The surface covered by the binder on the UPF0340 protein BN810_00511, from Bacillota, was made of short stretches of strand and the loops around them. It combined nonpolar side chains and exposed backbone with a scattering of charged groups. The binder was a 64-residue minibinder that met this surface with two helices and the loop between them. All structures and outcomes described here were computed, and no measurement of affinity supported them.

Target sequence: MDLKEQIKNSLFEIIELSKIKKGQILLIGCSTSEVSGFKIGSHSAEDVGYELAQTALDILNEKGIYIAAQCCEHLNRAVVVSREAISKFNLEEVNVVPWLKGGGSFATATYKLLGDDAAVVETIKADAGLDIGAVMIGMRLKEVAVPVRLKNNKIGEAAVSGARVRPKFIGGERAKYNEDLK

Starting binder sequence: MMTVKEIVEKLKRKVKRQNESEGQPLSLSDLWFSVQLFLEQVFGGRGYSEEEARRVYEEVRKQQ

The two are predicted to dock like this:
């Protein structure tokens, strides 16, 4: 199964399991070095990042879901988003341009693919998430983030896990809760 | 396959780097989520018990 098919399957699965809706934001964190593993050859980190980002963006655009691409720690895990998302979610744009050695290949490719619509924000609270290669996505998710076990849990050599979001429980001993929101 | 000790040490390093990048420690809920998410990646379809997850969480939390 090629990388395009693998990320497609993981995305369809997390979209279904998270119940994310049209108009919401999905966070993707991706280490292309983990995807490639020790297999050095016909694919550069840039090519892998671009293929994965293009596939993800095409799927999310078709489903009306905003992409949020998490950068590496060199950019404080800042997030690449569209300018439409800036306006919709009242985000504050920051000034940095991701590149291969400062942002990671997936986020850099997302920035390039968004073109004039590309923006970067310091943080975001996304509605669901996909962690490709254990890059630690929790700080960019709404509370309460809950891990989702995926059947489609591998992209190249990288392990993949997902996240959904549920409303926070509040109150004490006398509180009652809606079971559909757990 | 990673041992529990190796999992704890790798998570400690990842959490430390994340804390430095954010300029503050993870909240306890973010830490708990991060432990579970990492264990999903390490164990995959084999799964892990809640007790195993809480043991890993407690060891990593001690660093904070």
């Amino acid at each position: 199964m090629d990388l395009k098919e693998q990320i497609k399957n993981s995305l369809f699965e997390i979209i279904e399991l998270s119940k994310i809706k049209k108009g919401q934001i999905l966070l993707i964190g991706c280490s292309t070095s983990e995807v490639s593993g020790f297999k050095i050859g016909s694919h550069s980190a840039e090519d892998v990042g671009y293929e994965l980002a293009q596939t993800a963006l095409d799927i999310l655009n078709e489903k009306g879901i905003y992409i949020a691409a998490q950068c590496c720690e060199h950019l404080n895990r800042a997030v690449v988003v569209s300018r439409e998302a800036i306006s919709k979610f009242n985000l504050e744009e920051v000034n940095v341009v991701p590149w291969l050695k400062g942002g990671g290949s997936f986020a850099t490719a997302t920035y390039k693919l968004l073109g004039d619509d590309a923006a970067v924000v310091e943080t975001i609270k996304a509605d669901a998430g996909l962690d490709i290669g254990a890059v630690m996505i929790g700080m960019r998710l709404k509370e309460v983030a809950v891990p989702v076990r995926l059947k489609n849990n591998k992209i190249g050599e990288a392990a993949v896990s997902g996240a959904r979001v549920r409303p926070k429980f509040i109150g004490g001993e006398r509180a009652k809760y809606n079971e559909d929101l757990k | 396959m990673m041992t529990v000790k190796e999992i704890v040490e790798k998570l400690k390093r990842k959490v430390k780097r994340q804390n430095e990048s954010e300029g503050q420690p993870l909240s306890l809920s973010d830490l708990w989520f991060s432990v579970q998410l990492f264990l999903e990646q390490v164990f995959g379809g084999r799964g892990y018990s809640e007790e195993e997850a809480r043991r890993v969480y407690e060891e990593v939390r001690k660093q904070q």

In the starting model, the binder's second helix laid Phe33, Leu37 and Gln41 along the target, while its first helix reached the target's Glu73, Arg77 and Met136. Each design was made from the best design so far, initially this starting binder, and compared with it. All replacements were in the binder.

The first design replaced phenylalanine 33 with methionine, leucine 37 with arginine and glutamine 41 with arginine. Set against the starting binder, its predicted binding was far inferior, and it could not be placed reliably. Phe33 and Leu37 had covered nonpolar target residues, including Val146 and Ile137 respectively, while Gln41 had hydrogen-bonded to the target's Asp131, Ala134 and Ser161. Long, charged arginines probably suited these sites poorly, although no replacement was tested alone.

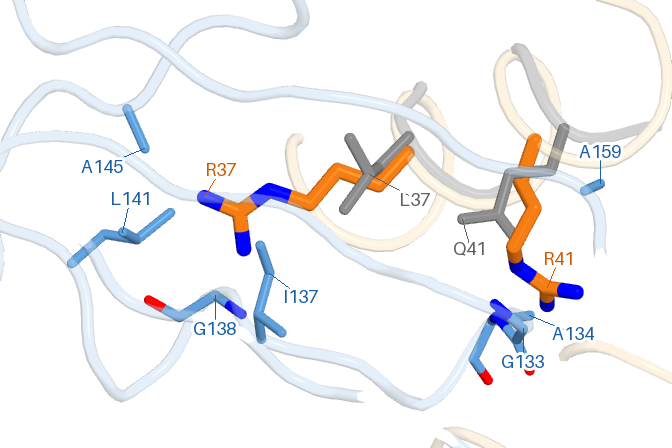
Leucine 37 and glutamine 41 to arginine, laid onto the earlier pose near target Ala134, Ile137 and Ala159, with old side chains gray, new ones orange and target residues blue. In every panel, a dashed line is a polar contact in that particular model; the text follows the consensus of the predictions, so the two can differ.

The next design changed aspartate 30, in the second helix, to methionine, and the predicted verdict was improved binding. The aspartate had rested against the target's Met139; the methionine lay against Gly138 instead, and the binder's Ser29 gained a hydrogen bond to the target's Glu143. Removing a negative charge near that glutamate and a largely nonpolar loop may have helped. Met30 was carried forward.

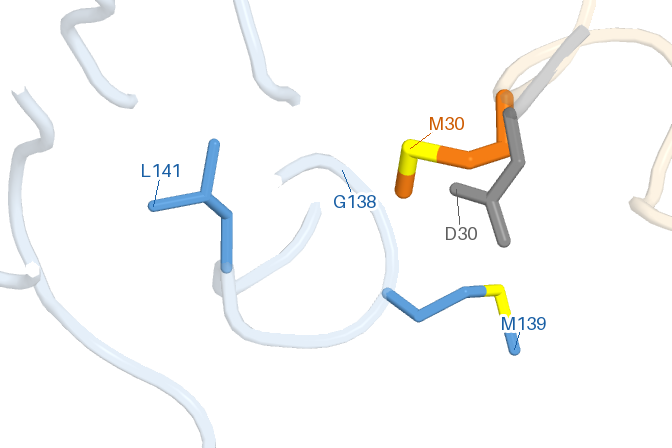
Aspartate 30 to methionine, with target Gly138, Met139 and Leu141.

Methionine 30 to histidine, phenylalanine 43 to lysine and arginine 46 to leucine together had a negative effect on predicted binding. His30 hydrogen-bonded to the backbone of the target's Gly138 and also touched Met139 and Glu143, while positions 43 and 46 made no lasting contact before or after. The richer contacts did not explain the decline, and the design was set aside.

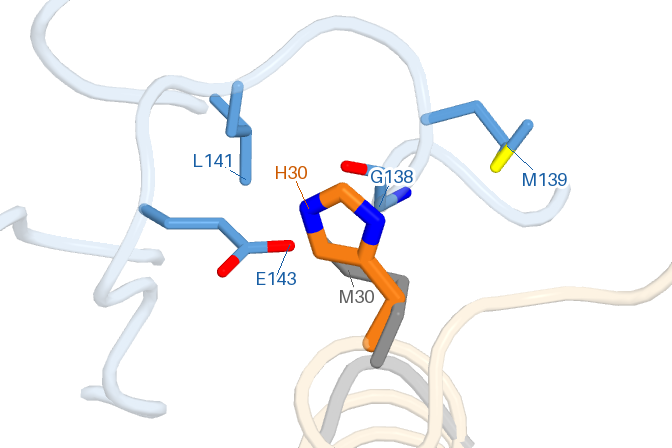
Methionine 30 to histidine, with target Gly138, Met139 and Glu143.

A design with leucine 11 to methionine, glutamate 22 to lysine and leucine 37 to aspartate was predicted to bind far less well than the best design so far, and yielded no dependable model of the complex. Leu11 had lain away from the target, but Glu22 had formed a salt bridge with the target's Arg140, which lysine would be expected to repel. Asp37 would bring a negative charge beside the target's Asp131 and nonpolar Ile137. Either change could have been responsible.

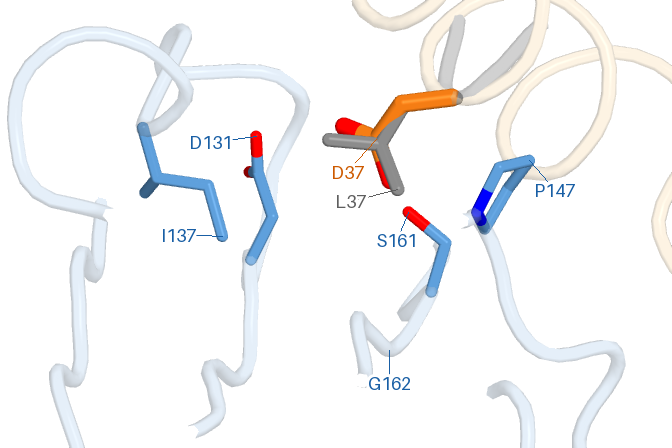
Leucine 37 to aspartate, laid onto the earlier pose near target Asp131, Ile137 and Pro147.

With phenylalanine 33 to leucine, serine 34 to asparagine and arginine 46 to leucine, modelled binding improved. Leu33 covered less than the aromatic ring had, but still met the target's Gly138, Ala145 and Val146. Where Ser34 had only grazed the target's Met136, Asn34 rested against it and hydrogen-bonded to the Gly138 backbone. Leu46 made no lasting contact. The binder's Gln18 and Ser21 also gained hydrogen bonds to the target's Arg77 and Asn76, respectively. These polar contacts may have outweighed the lost packing, though credit could not be divided. All three replacements were kept.

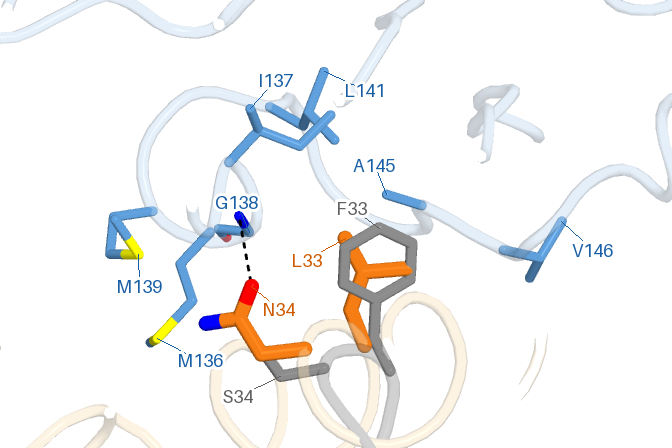
Phenylalanine 33 to leucine and serine 34 to asparagine, with target Met136, Gly138, Ala145 and Val146.

The effect of leucine 26 to methionine, asparagine 34 to serine and glycine 44 to valine was predicted to be strongly negative, and the binder's position became uncertain. Leu26 had lain against the target's Met139, and serine was probably too short to keep the hydrogen bond of Asn34. Earlier designs had tolerated Ser34, however, so the other changes may have contributed. Valine, for instance, could have strained the binder loop where Gly44 had brushed the target's Arg149 and Asn153.

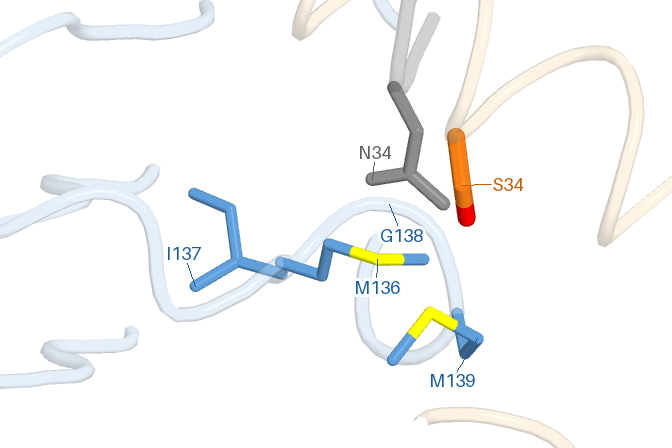
Asparagine 34 to serine, laid onto the earlier pose near target Met136 and Gly138.

Leucine 37 to isoleucine, made alone, gave predicted binding far inferior to that of the best design so far. Leucine had touched the target's Ile137, Pro147 and Ser161, with a backbone hydrogen bond to Ser161; isoleucine met only Asp131 and Ile137. The binder's Leu33 picked up Pro147, but the hydrogen bonds from the first helix to the target's Arg77 and Asn76 were lost. Since the two residues are isomers, the site appeared to select for shape, with branching close to the backbone fitting poorly.

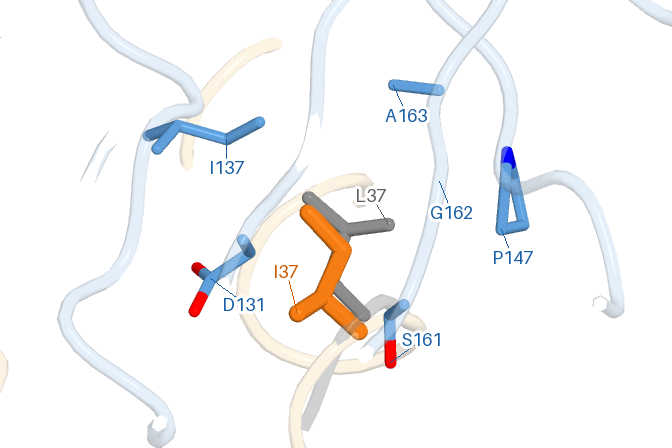
Leucine 37 to isoleucine, with target Asp131, Ile137, Pro147 and Ser161.

For leucine 26 to phenylalanine, leucine 33 to lysine and glutamine 41 to glutamate, the computed verdict was much worse binding, without a trustworthy placement. Phe26 added bulk beside the target's Met139, and Lys33 brought charge to the nonpolar patch at Ala145 and Val146. Glutamate, lacking the amide hydrogens that Gln41 could donate, would face the target's acidic Asp131. Each was a plausible cause.

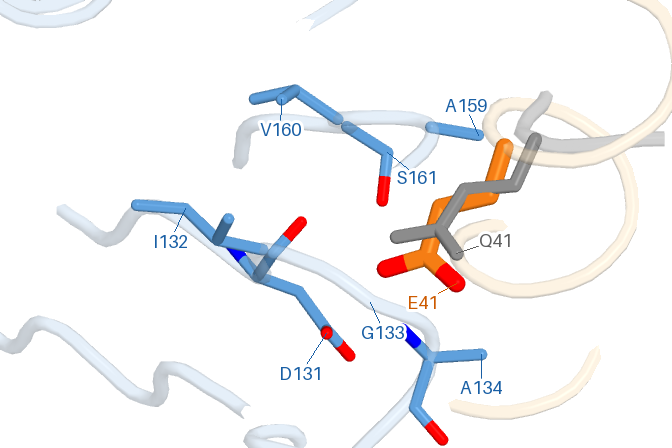
Glutamine 41 to glutamate, laid onto the earlier pose near target Asp131, Ala134 and Ser161.

Arginine 17 to phenylalanine, glutamate 40 to arginine and glycine 44 to serine had a large negative effect on predicted binding, and no binding mode could be assigned with confidence. Arg17 had formed a salt bridge with the target's Glu73, and Glu40 with the target's Arg149. Phenylalanine could not maintain the first, and arginine would set like charges together at the second. The part played by the loop glycine could not be separated.

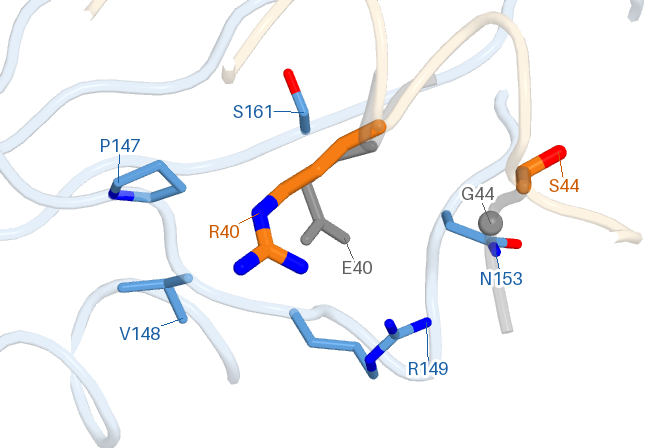
Glutamate 40 to arginine and glycine 44 to serine, laid onto the earlier pose near target Arg149 and Asn153.

A design carrying valine 4 to glutamate, leucine 28 to aspartate and methionine 30 to histidine was predicted to be superior to the best design so far. Positions 4 and 28 stayed clear of the target, and His30 touched the target's Gly138 and Met139 just as methionine did in the preceding best design. The binder's Ser21 gained a hydrogen bond to the backbone of the target's Glu73. Aspartate near the start of the second helix may have stabilized it, but the contacts did not identify a cause. All three replacements were carried forward.

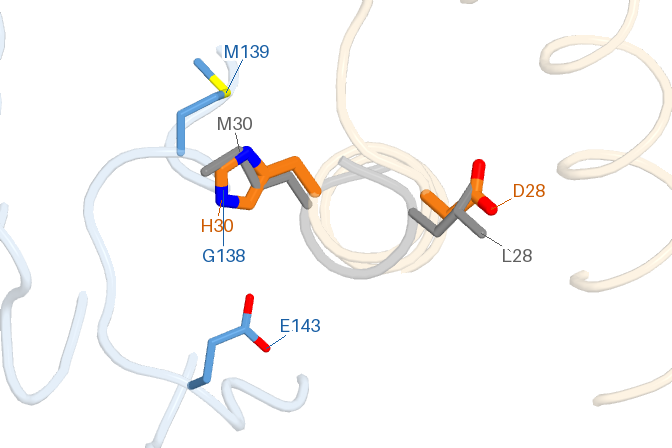
Methionine 30 to histidine and leucine 28 to aspartate, with target Gly138, Met139 and Glu143.

With glutamine 41 to methionine alone, predicted binding worsened greatly. The glutamine had hydrogen-bonded to the target's Asp131 and Ser161 and to the backbone of Asp131 and Ala134. Methionine, similar in length but without the amide, merely touched Ala134 and Ala159. The binder shifted, and its Lys14 and Ser21 lost hydrogen bonds too, suggesting that the amide had held the wider interface in register.

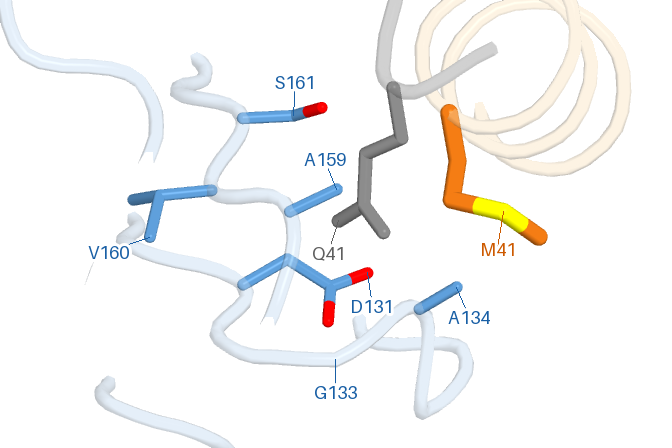
Glutamine 41 to methionine, with target Asp131, Ala134, Ala159 and Ser161.

The effect of phenylalanine 43 to lysine on modelled binding was negative. Neither residue made a lasting contact with the target, and the binder's Gln41 even gained a hydrogen bond to the backbone of the target's Ala159, so the interface offered no explanation. Phe43 may have supported the binder's own fold. The result also suggested that Lys43 had contributed to the decline of the third design.

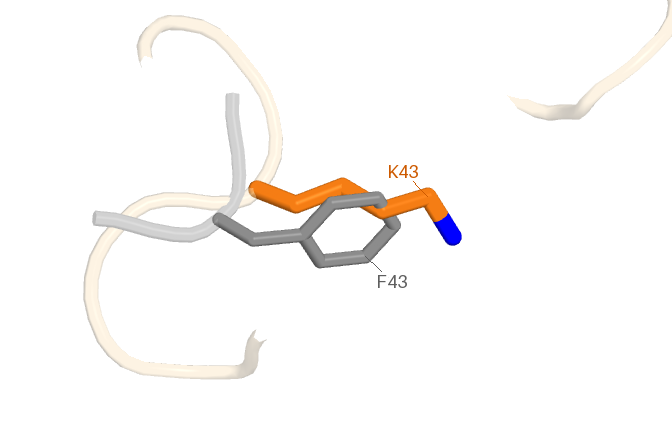
Phenylalanine 43 to lysine, with no target residue near enough to be drawn.

Asparagine 19 to alanine, in the first helix, was predicted to bind far less well than the best design so far. Neither side chain engaged the target, yet the binder moved. Its Gln18 left the target's Met136 and its Ser21 lost hydrogen bonds to Glu73 and Asn76, although its Leu33 gained contact with Pro147 and Ala163. Asn19 may have helped to position the first helix from within the binder.

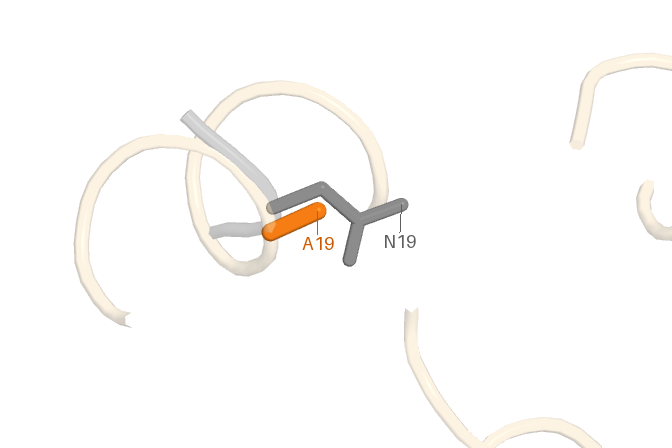
Asparagine 19 to alanine, with the old binder laid onto the new pose and no target residue near enough to be drawn.

For valine 15 to leucine, serine 29 to arginine and asparagine 34 to threonine, the predicted verdict was much worse binding. Leu15 met the target's Met136 more fully than valine had. Arg29 exchanged a hydrogen bond to the target's Glu143 for a salt bridge, but came close to the like-charged Lys168. Thr34 still touched Met136 but lacked the hydrogen bond to the Gly138 backbone. That loss and the repulsion may have outweighed the gains.

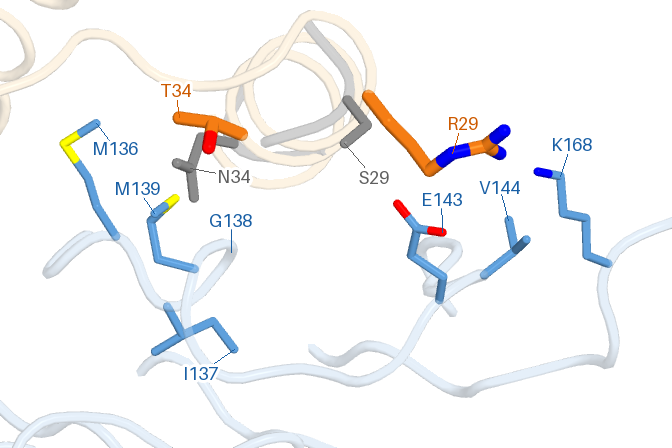
Asparagine 34 to threonine and serine 29 to arginine, with target Met136, Gly138, Glu143 and Lys168.

Glutamate 20 to lysine, glutamine 24 to valine and glutamine 41 to methionine had a strongly negative effect on computed binding. Positions 20 and 24 remained off the interface. Here Met41 touched the same target residues as glutamine but formed none of its hydrogen bonds, and the binder's Ser21 lost bonds to the target's Glu73 and Asn76. Filling the site was apparently not enough.

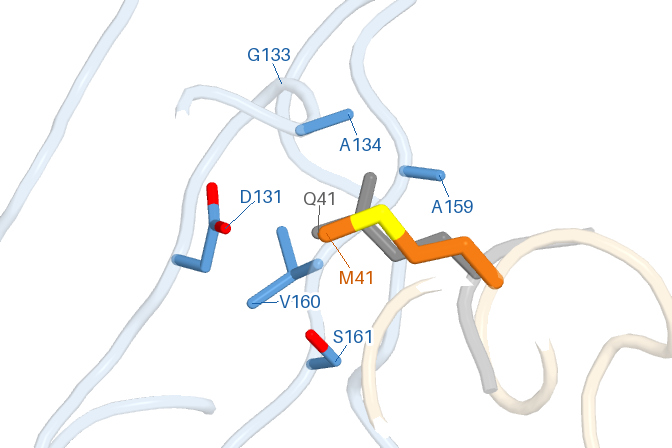
Glutamine 41 to methionine, with target Asp131, Ala134, Val160 and Ser161.

A design combining arginine 13 to glutamate, asparagine 19 to alanine and glutamine 41 to methionine was predicted to be far inferior to the best design so far, and could not be positioned reliably. Arg13 had made no lasting target contact. The other two replacements had each been damaging alone, which probably sufficed to explain the result.

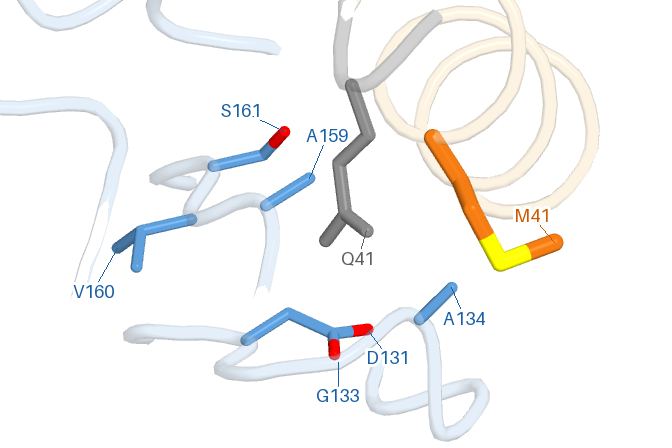
Glutamine 41 to methionine, laid onto the earlier pose near target Asp131, Ala134 and Ser161.

The best design overall was the tenth, which differed from the start by Glu4, Asp28, His30, Leu33, Asn34 and Leu46. It was predicted to bind far better than the starting binder, and its interface was modelled with confidence.

Final binder sequence: MMTEKEIVEKLKRKVKRQNESEGQPLSDSHLWLNVQLFLEQVFGGLGYSEEEARRVYEEVRKQQ

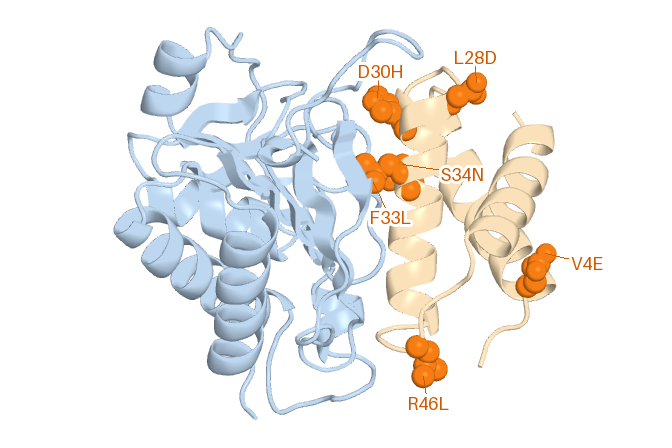
The final complex, with the target pale blue, the binder pale orange and side chains that differ from the start as orange spheres.

The predictions favored a binder whose second helix carried the interface, most clearly through a glutamine at position 41, bonded to the target's Asp131, Ala134 and Ser161, and a leucine at 37, against Ile137 and Pro147. On less direct evidence, they favored a nonpolar residue at 33 over the target's Ala145 and Val146, asparagine at 34 to reach the Gly138 backbone, and glutamate at 40 opposite Arg149. Methionine or histidine suited position 30, in place of aspartate. The binder's Lys14, Gln18, Ser21 and Ser29 supplied surrounding hydrogen bonds, and its Leu26 covered the target's Met139.

The predictions argued against removing the amide at 41, against isoleucine at 37, and against alanine at 19 or lysine at 43, even though those last positions lay off the interface. Designs that put charge at 33 or 37, or positive residues near the target's Arg140, Arg149 or Lys168, also fared poorly, though always with other replacements present.